Scientist: How does a small protein grip a surface where aromatic rings and nonpolar loop residues lie among charges and exposed backbone? It has to cover the greasy parts without leaving polar groups short of partners. Our target is a bacterial cyclophilin TM1367-like domain-containing protein, possibly just one domain of it.

The target sequence is: MPTTVIIKTGALIIPAELNDSLSAKKLRTLLPLELSMSRWGDEYYGDCGIDVELSQEAREVMEVGELAVWPAGKALCIFFGPTPVSSGIEPRAVSPVNPVGKLTGHYDVMKKLGSSVHVRIEISK

The starting minibinder, 64 residues long, is: MRERFRARIRYKGEPGWLELERDDEGYRQIIYDADGNELMRQELSESIYEHFLRAFKERRRREQ

The two are predicted to dock like this:
Amino acid sequence: MPTTVIIKTGALIIPAELNDSLSAKKLRTLLPLELSMSRWGDEYYGDCGIDVELSQEAREVMEVGELAVWPAGKALCIFFGPTPVSSGIEPRAVSPVNPVGKLTGHYDVMKKLGSSVHVRIEISK
Amino acid sequence: MRERFRARIRYKGEPGWLELERDDEGYRQIIYDADGNELMRQELSESIYEHFLRAFKERRRREQ
Repeated sequence: MPTTVIIKTGALIIPAELNDSLSAKKLRTLLPLELSMSRWGDEYYGDCGIDVELSQEAREVMEVGELAVWPAGKALCIFFGPTPVSSGIEPRAVSPVNPVGKLTGHYDVMKKLGSSVHVRIEISK
Repeated sequence: MRERFRARIRYKGEPGWLELERDDEGYRQIIYDADGNELMRQELSESIYEHFLRAFKERRRREQ
């Protein structure tokens, strides 16, 4: 069953849905979560302490708005456009990541944010 | 002692390169445009540096 969450940074509130993967379920157990995230092209990533293995669903090529977990960095990733390793307009992780969900709106505003952000993620009612 | 690794990238659709660097003061990633101007830099933990480095080395091996 998908989990609806909100991602708060500064004045922005961005809705998202987590999927039913094992990585997404593990991420849910960490909510509410606060973390600093670093910009990497049109991606933010940040150490959240999650401990998961690379999943069978892991990929490098992502969809715009996709959330993922990067097991190597124990990190949550949010993709909203091309990254330094993209070959075109597609979001692309530097190494395989486990998809955990998608933003359900407002991802264009993330392109205007700076080199780092502080993020709070919580379950929405 | 300074160690550096460089890789070609695209940054906002334009060619450039990325440098992973470590020395006595820490670990960092720096992105340059094609003219050598610095576009972005980011301090890294040792763990994140090592993972970026491994990923870029693996990507280089797959290119041909």

Colleague: The structures and effects we discuss come from a structural model, so they are plausible predictions that remain unverified. The binder meets the target with its strands and helix 1. The strands reach target R39, W40, Y45 and P84, while the helix faces a patch including target W40, W70 and V94, and extends toward target E60.

Scientist: The first round puts Q29W into the binder's strand 3. What happens?

Colleague: It ranks worse than the start. Binder Q29 lies against target W40 and hydrogen-bonds to it. Tryptophan keeps the packing but bonds to target Y45 instead. Binder Q42 trades its bonds to target R39 and Y45 for one to target S38, so the large ring may disrupt a useful polar network.

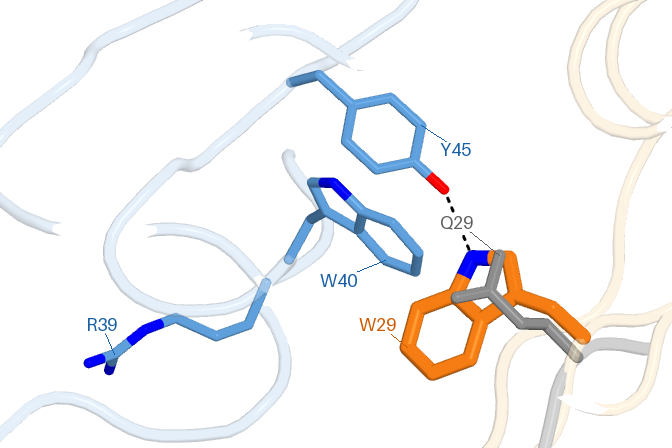
Q29W near target R39, W40 and Y45, with the old side chain gray, the new one orange and target residues blue. Only one of the repeated predictions is pictured each time, with dashes for its possible hydrogen bonds; the text follows the consensus of the predictions, so the two can differ.

Scientist: What about L44M, in a binder loop?

Colleague: Predicted affinity is essentially unchanged, and the start remains the running best. Leucine and methionine both only graze target Y45, so there is probably little to gain by exchanging them.

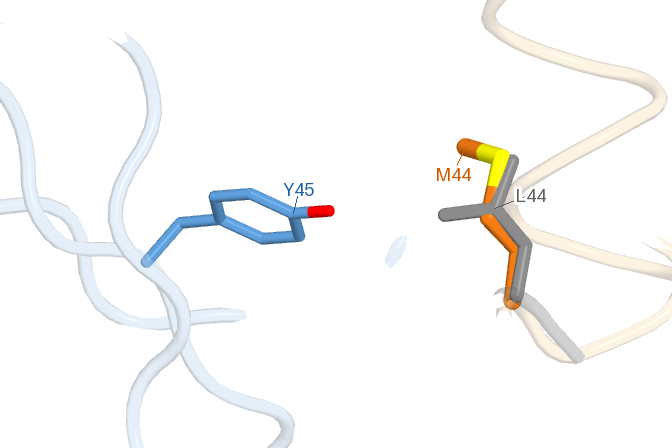
L44M beside target Y45.

Scientist: And R59F, in the helix?

Colleague: That is predicted to weaken binding greatly. Binder R59 forms a salt bridge with target E60 and a hydrogen bond to the backbone of target V94. Phenylalanine retains only the packing against target V85, and binder R10 loses its backbone bond to target P84. These losses apparently outweigh any relief from removing a positive charge near target R92.

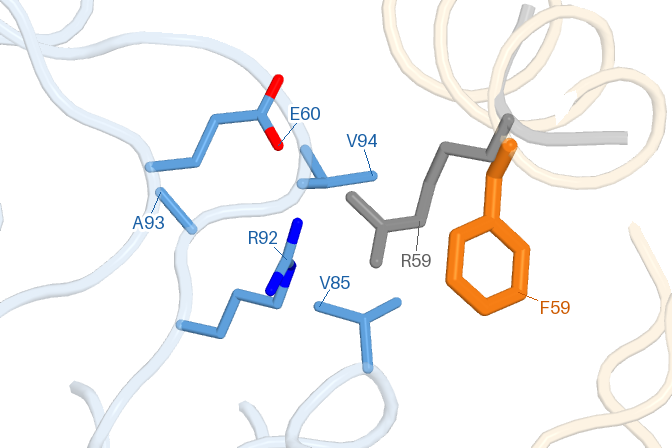
R59F among target E60, V85, R92 and V94.

Scientist: How does R10K+L44I+F52H+A55L fare?

Colleague: It ranks far worse, with no reliable bound arrangement to inspect. In the running best, binder F52 rests against target W40, Y45 and V94, and binder A55 also meets that valine. A more polar histidine or a bulkier leucine could upset this fit, but their effects can't be separated.

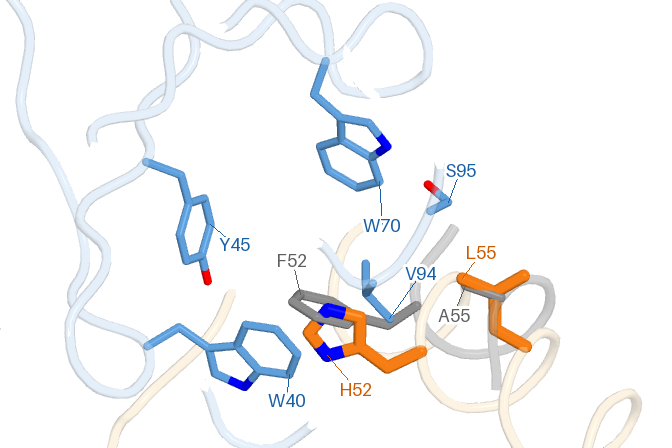
F52H+A55L near target W40, Y45, W70 and V94.

Scientist: This round combines strand and helix mutations, I31T+M40S+F52H+A55E. What is expected?

Colleague: A large reduction in predicted affinity, and the binder's placement is uncertain. All these mutations add polarity, including where binder I31 meets target P84 and binder A55 meets target V94. Polar groups are costly to strip of water against nonpolar partners, which may be the trouble.

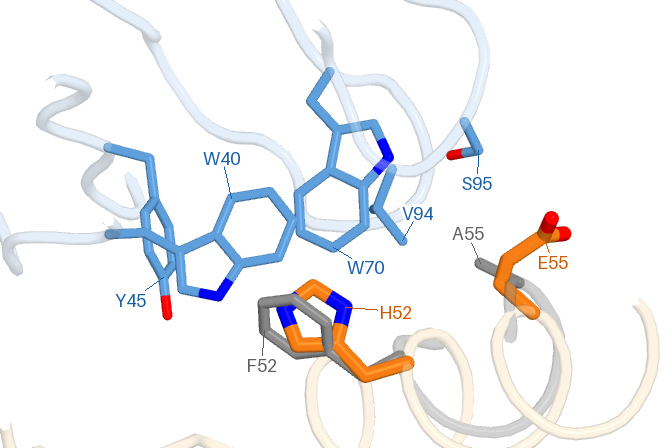
F52H+A55E near target W40, Y45, W70 and V94.

Scientist: Suppose only the helix changes, with H51L+F52T+F56W?

Colleague: The design ranks far worse, and no dependable complex emerges. Binder H51 had lain against target W70 and A72, bonding to the latter's backbone, which a leucine side chain cannot do. Both binder phenylalanines facing target W40 and V94 also change, so there are several possible causes.

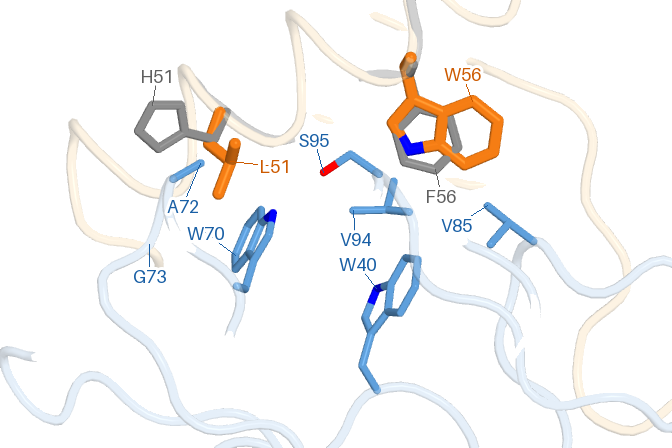
H51L+F56W laid onto the earlier design's pose, near target W40, W70, A72 and V94.

Scientist: What does L18F+M40L+F52G+R62Q do?

Colleague: It is expected to reduce affinity sharply. The new contacts are uncertain, but glycine removes the ring at binder position 52 and tends to destabilize helices. Glutamine also lacks the charge that paired binder R62 with target E60.

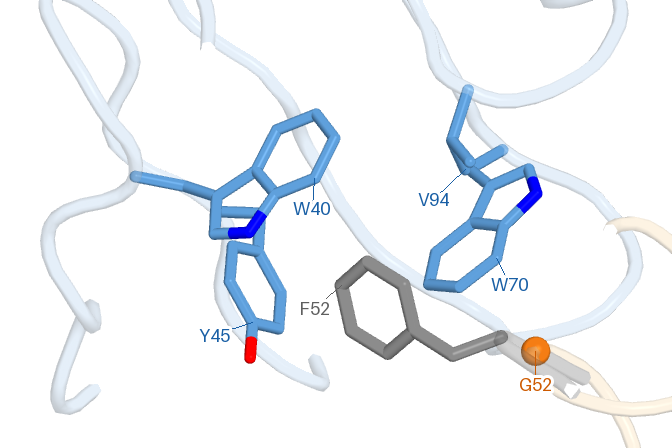
F52G laid onto the earlier design's pose, near target W40, Y45, W70 and V94.

Scientist: And M40V+Q42E+H51M+F52W?

Colleague: That ranks worse. Binder W52 still reaches target W40, Y45 and V94, suggesting that another large aromatic can occupy the patch. However, binder E42 loses the hydrogen bonds to target R39 and Y45, and binder M51 loses the one to target A72. Those losses may contribute.

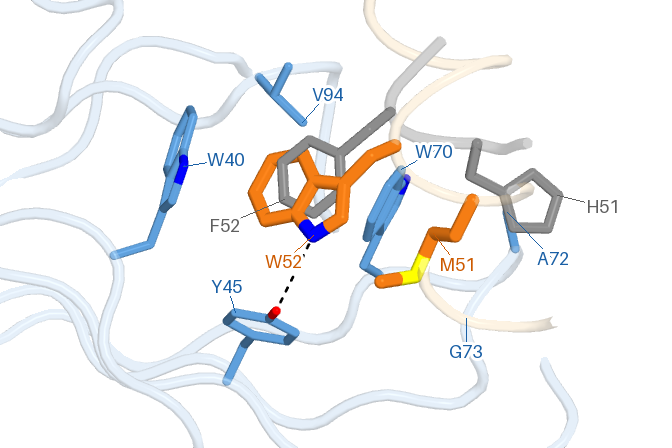
F52W+H51M near target W40, Y45, W70, A72 and V94.

Scientist: What comes of I9V, in strand 1?

Colleague: It is expected to enhance affinity, and becomes the running best. Valine is one carbon smaller and sits against target P84 just as isoleucine does. Binder Q29 stops packing against target W40, though their hydrogen bond remains. These contacts don't explain the gain.

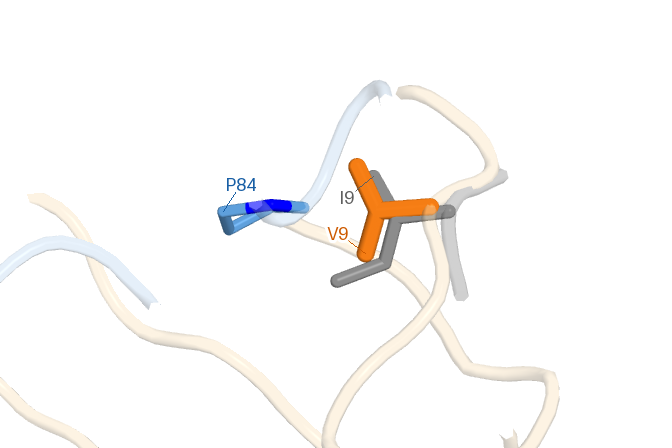
I9V beside target P84.

Scientist: With I9V carried forward, how does Q29V+H51W+A55W+R62N compare?

Colleague: It ranks far worse and has no convincing docked position. The mutations remove side chains that hydrogen-bond to target W40 and pair with target E60. They also put bulky tryptophans on the helix face that meets target W70 and V94, where crowding is possible.

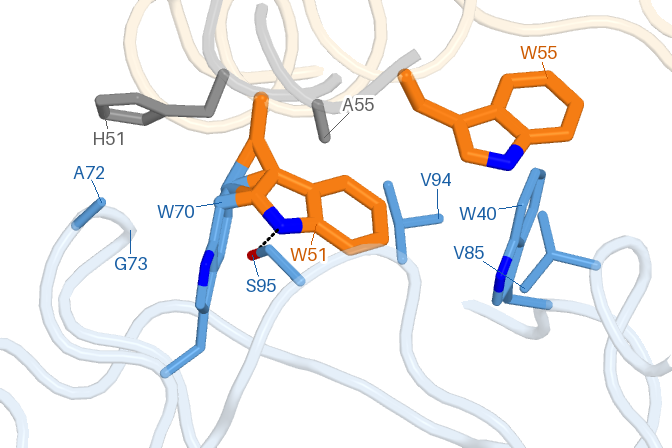
H51W+A55W near target W40, W70, A72 and V94.

Scientist: Next is R10T+L18H+A55Y+R62Q. What is the prediction?

Colleague: Binding is predicted to weaken greatly. Binder Y55 reaches target V85 as well as V94, but binder T10 loses the backbone bond to target P84, and binder Q62 loses the salt bridge to target E60. Binder F52 and F56 also lose packing against target Y45 and W40, respectively, perhaps because the helix shifts.

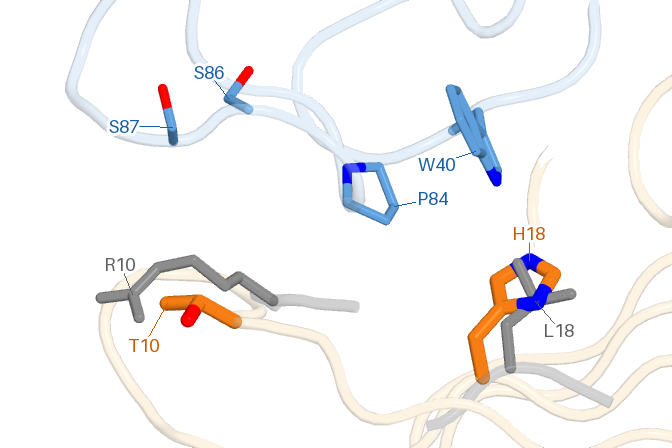
R10T+L18H near target W40, P84, S86 and S87.

Scientist: What about Q42H alone, in strand 4?

Colleague: This mutation is expected to reduce affinity. Binder Q42 hydrogen-bonds to the backbone of target R39 and to target Y45, and also leans on that tyrosine. Histidine merely rests against target S38. Glutamine's flexible amide seems to reach partners that the ring misses.

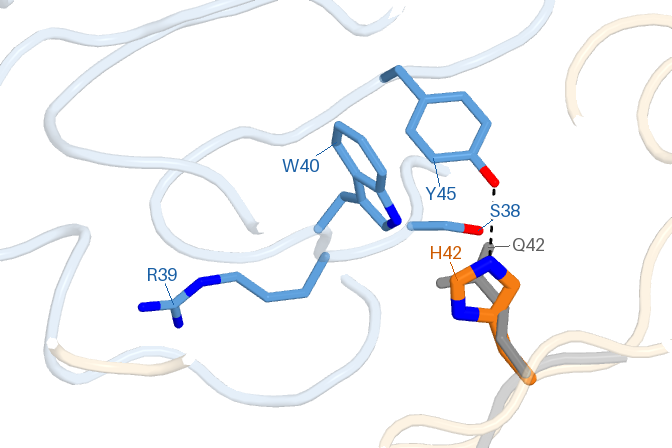
Q42H among target S38, R39, W40 and Y45.

Scientist: How does V9K+L18E+I48Y+H51Y turn out?

Colleague: It ranks far worse, without a trustworthy bound structure. Charges replace binder V9 and L18, which lie against target P84 and W40 in the running best, while larger side chains enter the helix near target W70. Either buried charge or crowding could be responsible.

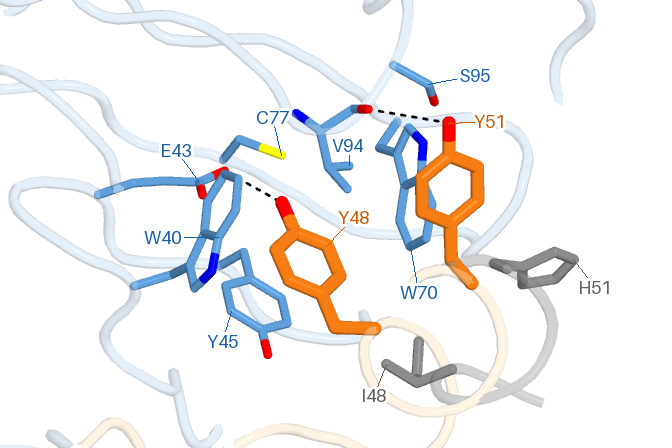
I48Y+H51Y near target W40, Y45, W70 and V94.

Scientist: And V9I+Q42R+I48E+F52L?

Colleague: Affinity is expected to fall steeply, and where the binder sits is unresolved. This undoes the favorable valine mutation, replaces the amide that bonds to target R39 and Y45, and removes the ring of binder F52. It also puts a charge near target Y45 and W70. No single mutation can take the blame.

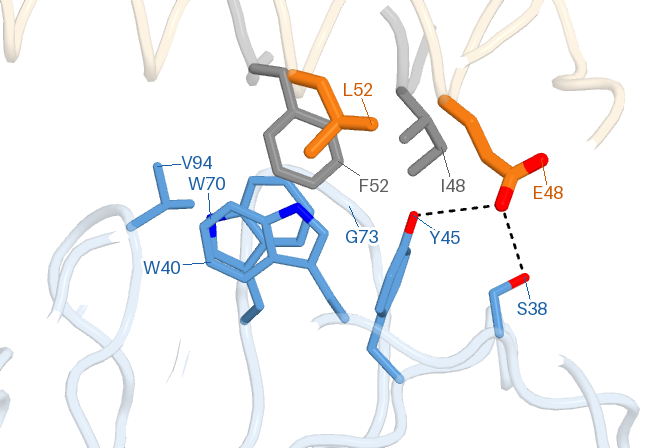
F52L+I48E near target W40, Y45, W70, G73 and V94.

Scientist: Q42N+I48S+F56L makes each side chain smaller. What follows?

Colleague: A far worse ranking. Binder N42 keeps the bond to target R39's backbone but loses target Y45. Binder S48 makes no lasting contact, and binder L56 keeps target V94 while giving up target W40 and V85. Binder R59 also loses its bond to target V94. Shorter reach plausibly accounts for much of this.

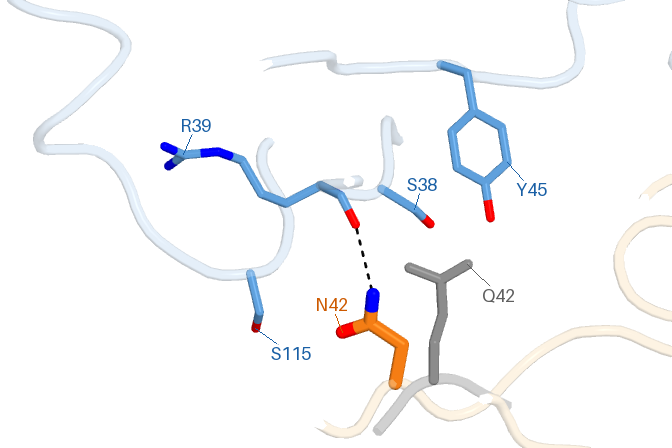
Q42N near target S38, R39 and Y45.

Scientist: What does reversing a charge with R10D do in strand 1?

Colleague: It is predicted to weaken binding. The bond to target P84 survives, being between backbones, while binder R59 loses its bond to target V94. The effect may be indirect, since the contact at position 10 doesn't explain it.

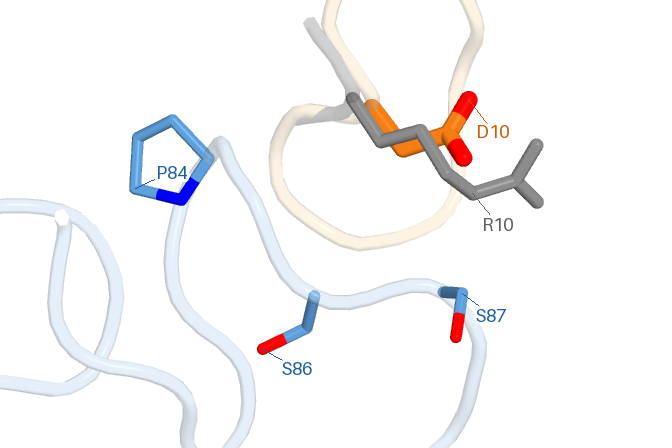
R10D near target P84, S86 and S87.

Scientist: This round spans a loop, strand 3 and the helix: E25D+I31F+H51G. How does it rank?

Colleague: Better, so all three mutations join the running best. Binder F31 keeps the contact with target P84 and adds target W40, while binder position 25 stays off the interface. Binder G51 gives up histidine's packing and its bond to target A72, but binder S45 and S47 now hydrogen-bond to target D47, and binder Q29 to target Y45. The new ring may fill space, or glycine may let the helix settle differently; neither is tested alone.

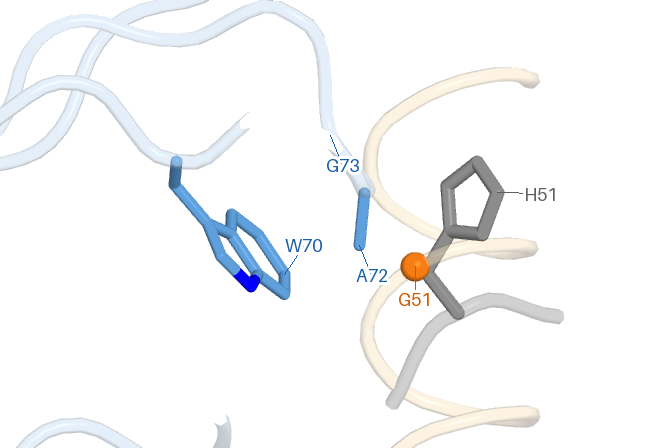
H51G beside target W70, A72 and G73.

Scientist: On that background, what about Q29N+F52I+R62H?

Colleague: It is expected to reduce affinity greatly. Binder N29 loses the hydrogen bonds to target W40 and Y45. Binder I52 packs only against target W70, where phenylalanine also covered target W40, Y45 and V94. Binder H62 loses the salt bridge to target E60, so the damage is probably shared.

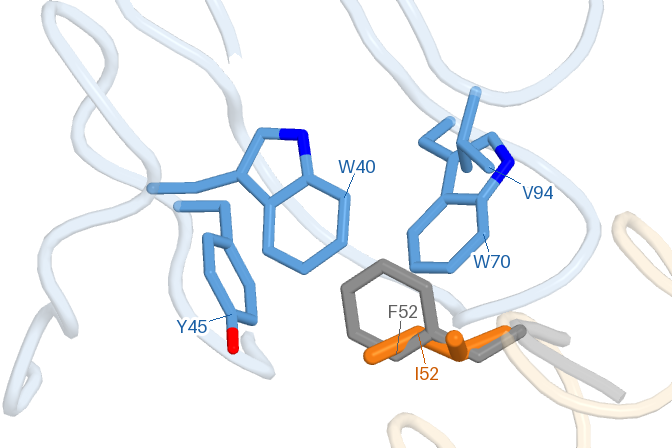
F52I among target W40, Y45, W70 and V94.

Scientist: And R10K+G16A+W17F+L18A, in strands 1 and 2?

Colleague: The combination is predicted to strengthen binding and is carried forward. Binder K10 preserves the backbone bond to target P84, positions 16 and 17 remain off the interface, and binder A18 drops a glancing contact with target W40. Elsewhere, binder Q42, S45 and S47 gain packing against target Y45, D47 and K74, respectively, although binder Q29 loses target Y45 and binder F56 loses target V85. A subtle adjustment of the fold is possible, but the cause is unclear.

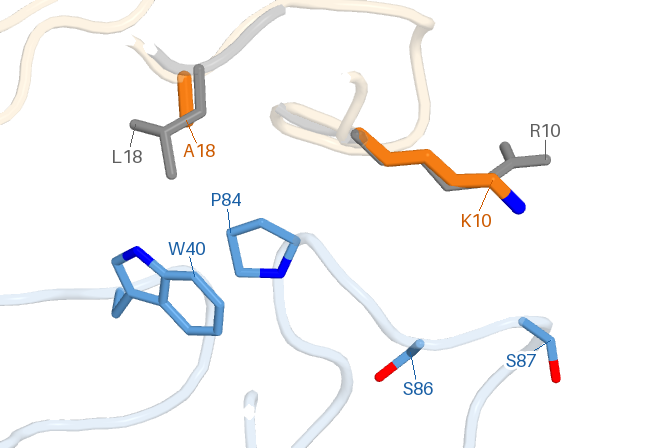
R10K+L18A near target W40, P84, S86 and S87.

Scientist: Which design is best overall?

Colleague: The one carrying I9V+R10K+G16A+W17F+L18A+E25D+I31F+H51G. It ranks far better than the start, and its interface is predicted with confidence.

Its sequence is: MRERFRARVKYKGEPAFAELERDDDGYRQIFYDADGNELMRQELSESIYEGFLRAFKERRRREQ

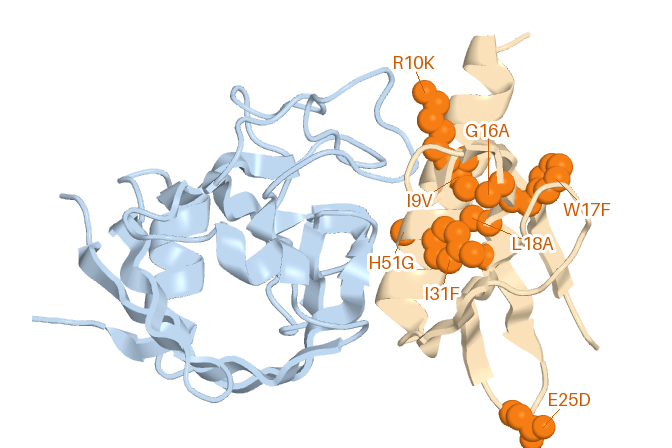
The whole final complex, with the target pale blue, the binder pale orange and side chains that differ from the start as orange spheres.

Scientist: So what does this target want from a binder?

Colleague: The predictions favor a nonpolar center, with binder F52 against target W40, Y45, W70 and V94. Binder I48 lies alongside, and binder A55 and F56 cover target V94. On the strands, valine is preferred to isoleucine at binder position 9, against target P84, and binder F31 spans that proline and target W40.

Around this center, they favor well-placed polar partners: binder Q29 for target W40, binder Q42 for target Y45 and the R39 backbone, and binder S45 and S47 for target D47. Binder R59 and R62 pair with target E60. Binder position 10 bonds to target P84 through its backbone and carries arginine or lysine in every running best.

They disfavor tryptophan at binder position 29, histidine at 42, aspartate at 10 and phenylalanine at 59. Every design that replaces binder F52, F56 or R62, or enlarges A55, also ranks lower, though always with other mutations present. The predicted preference is to keep the aromatic patch covered while preserving the hydrogen bonds and salt bridges to its surroundings.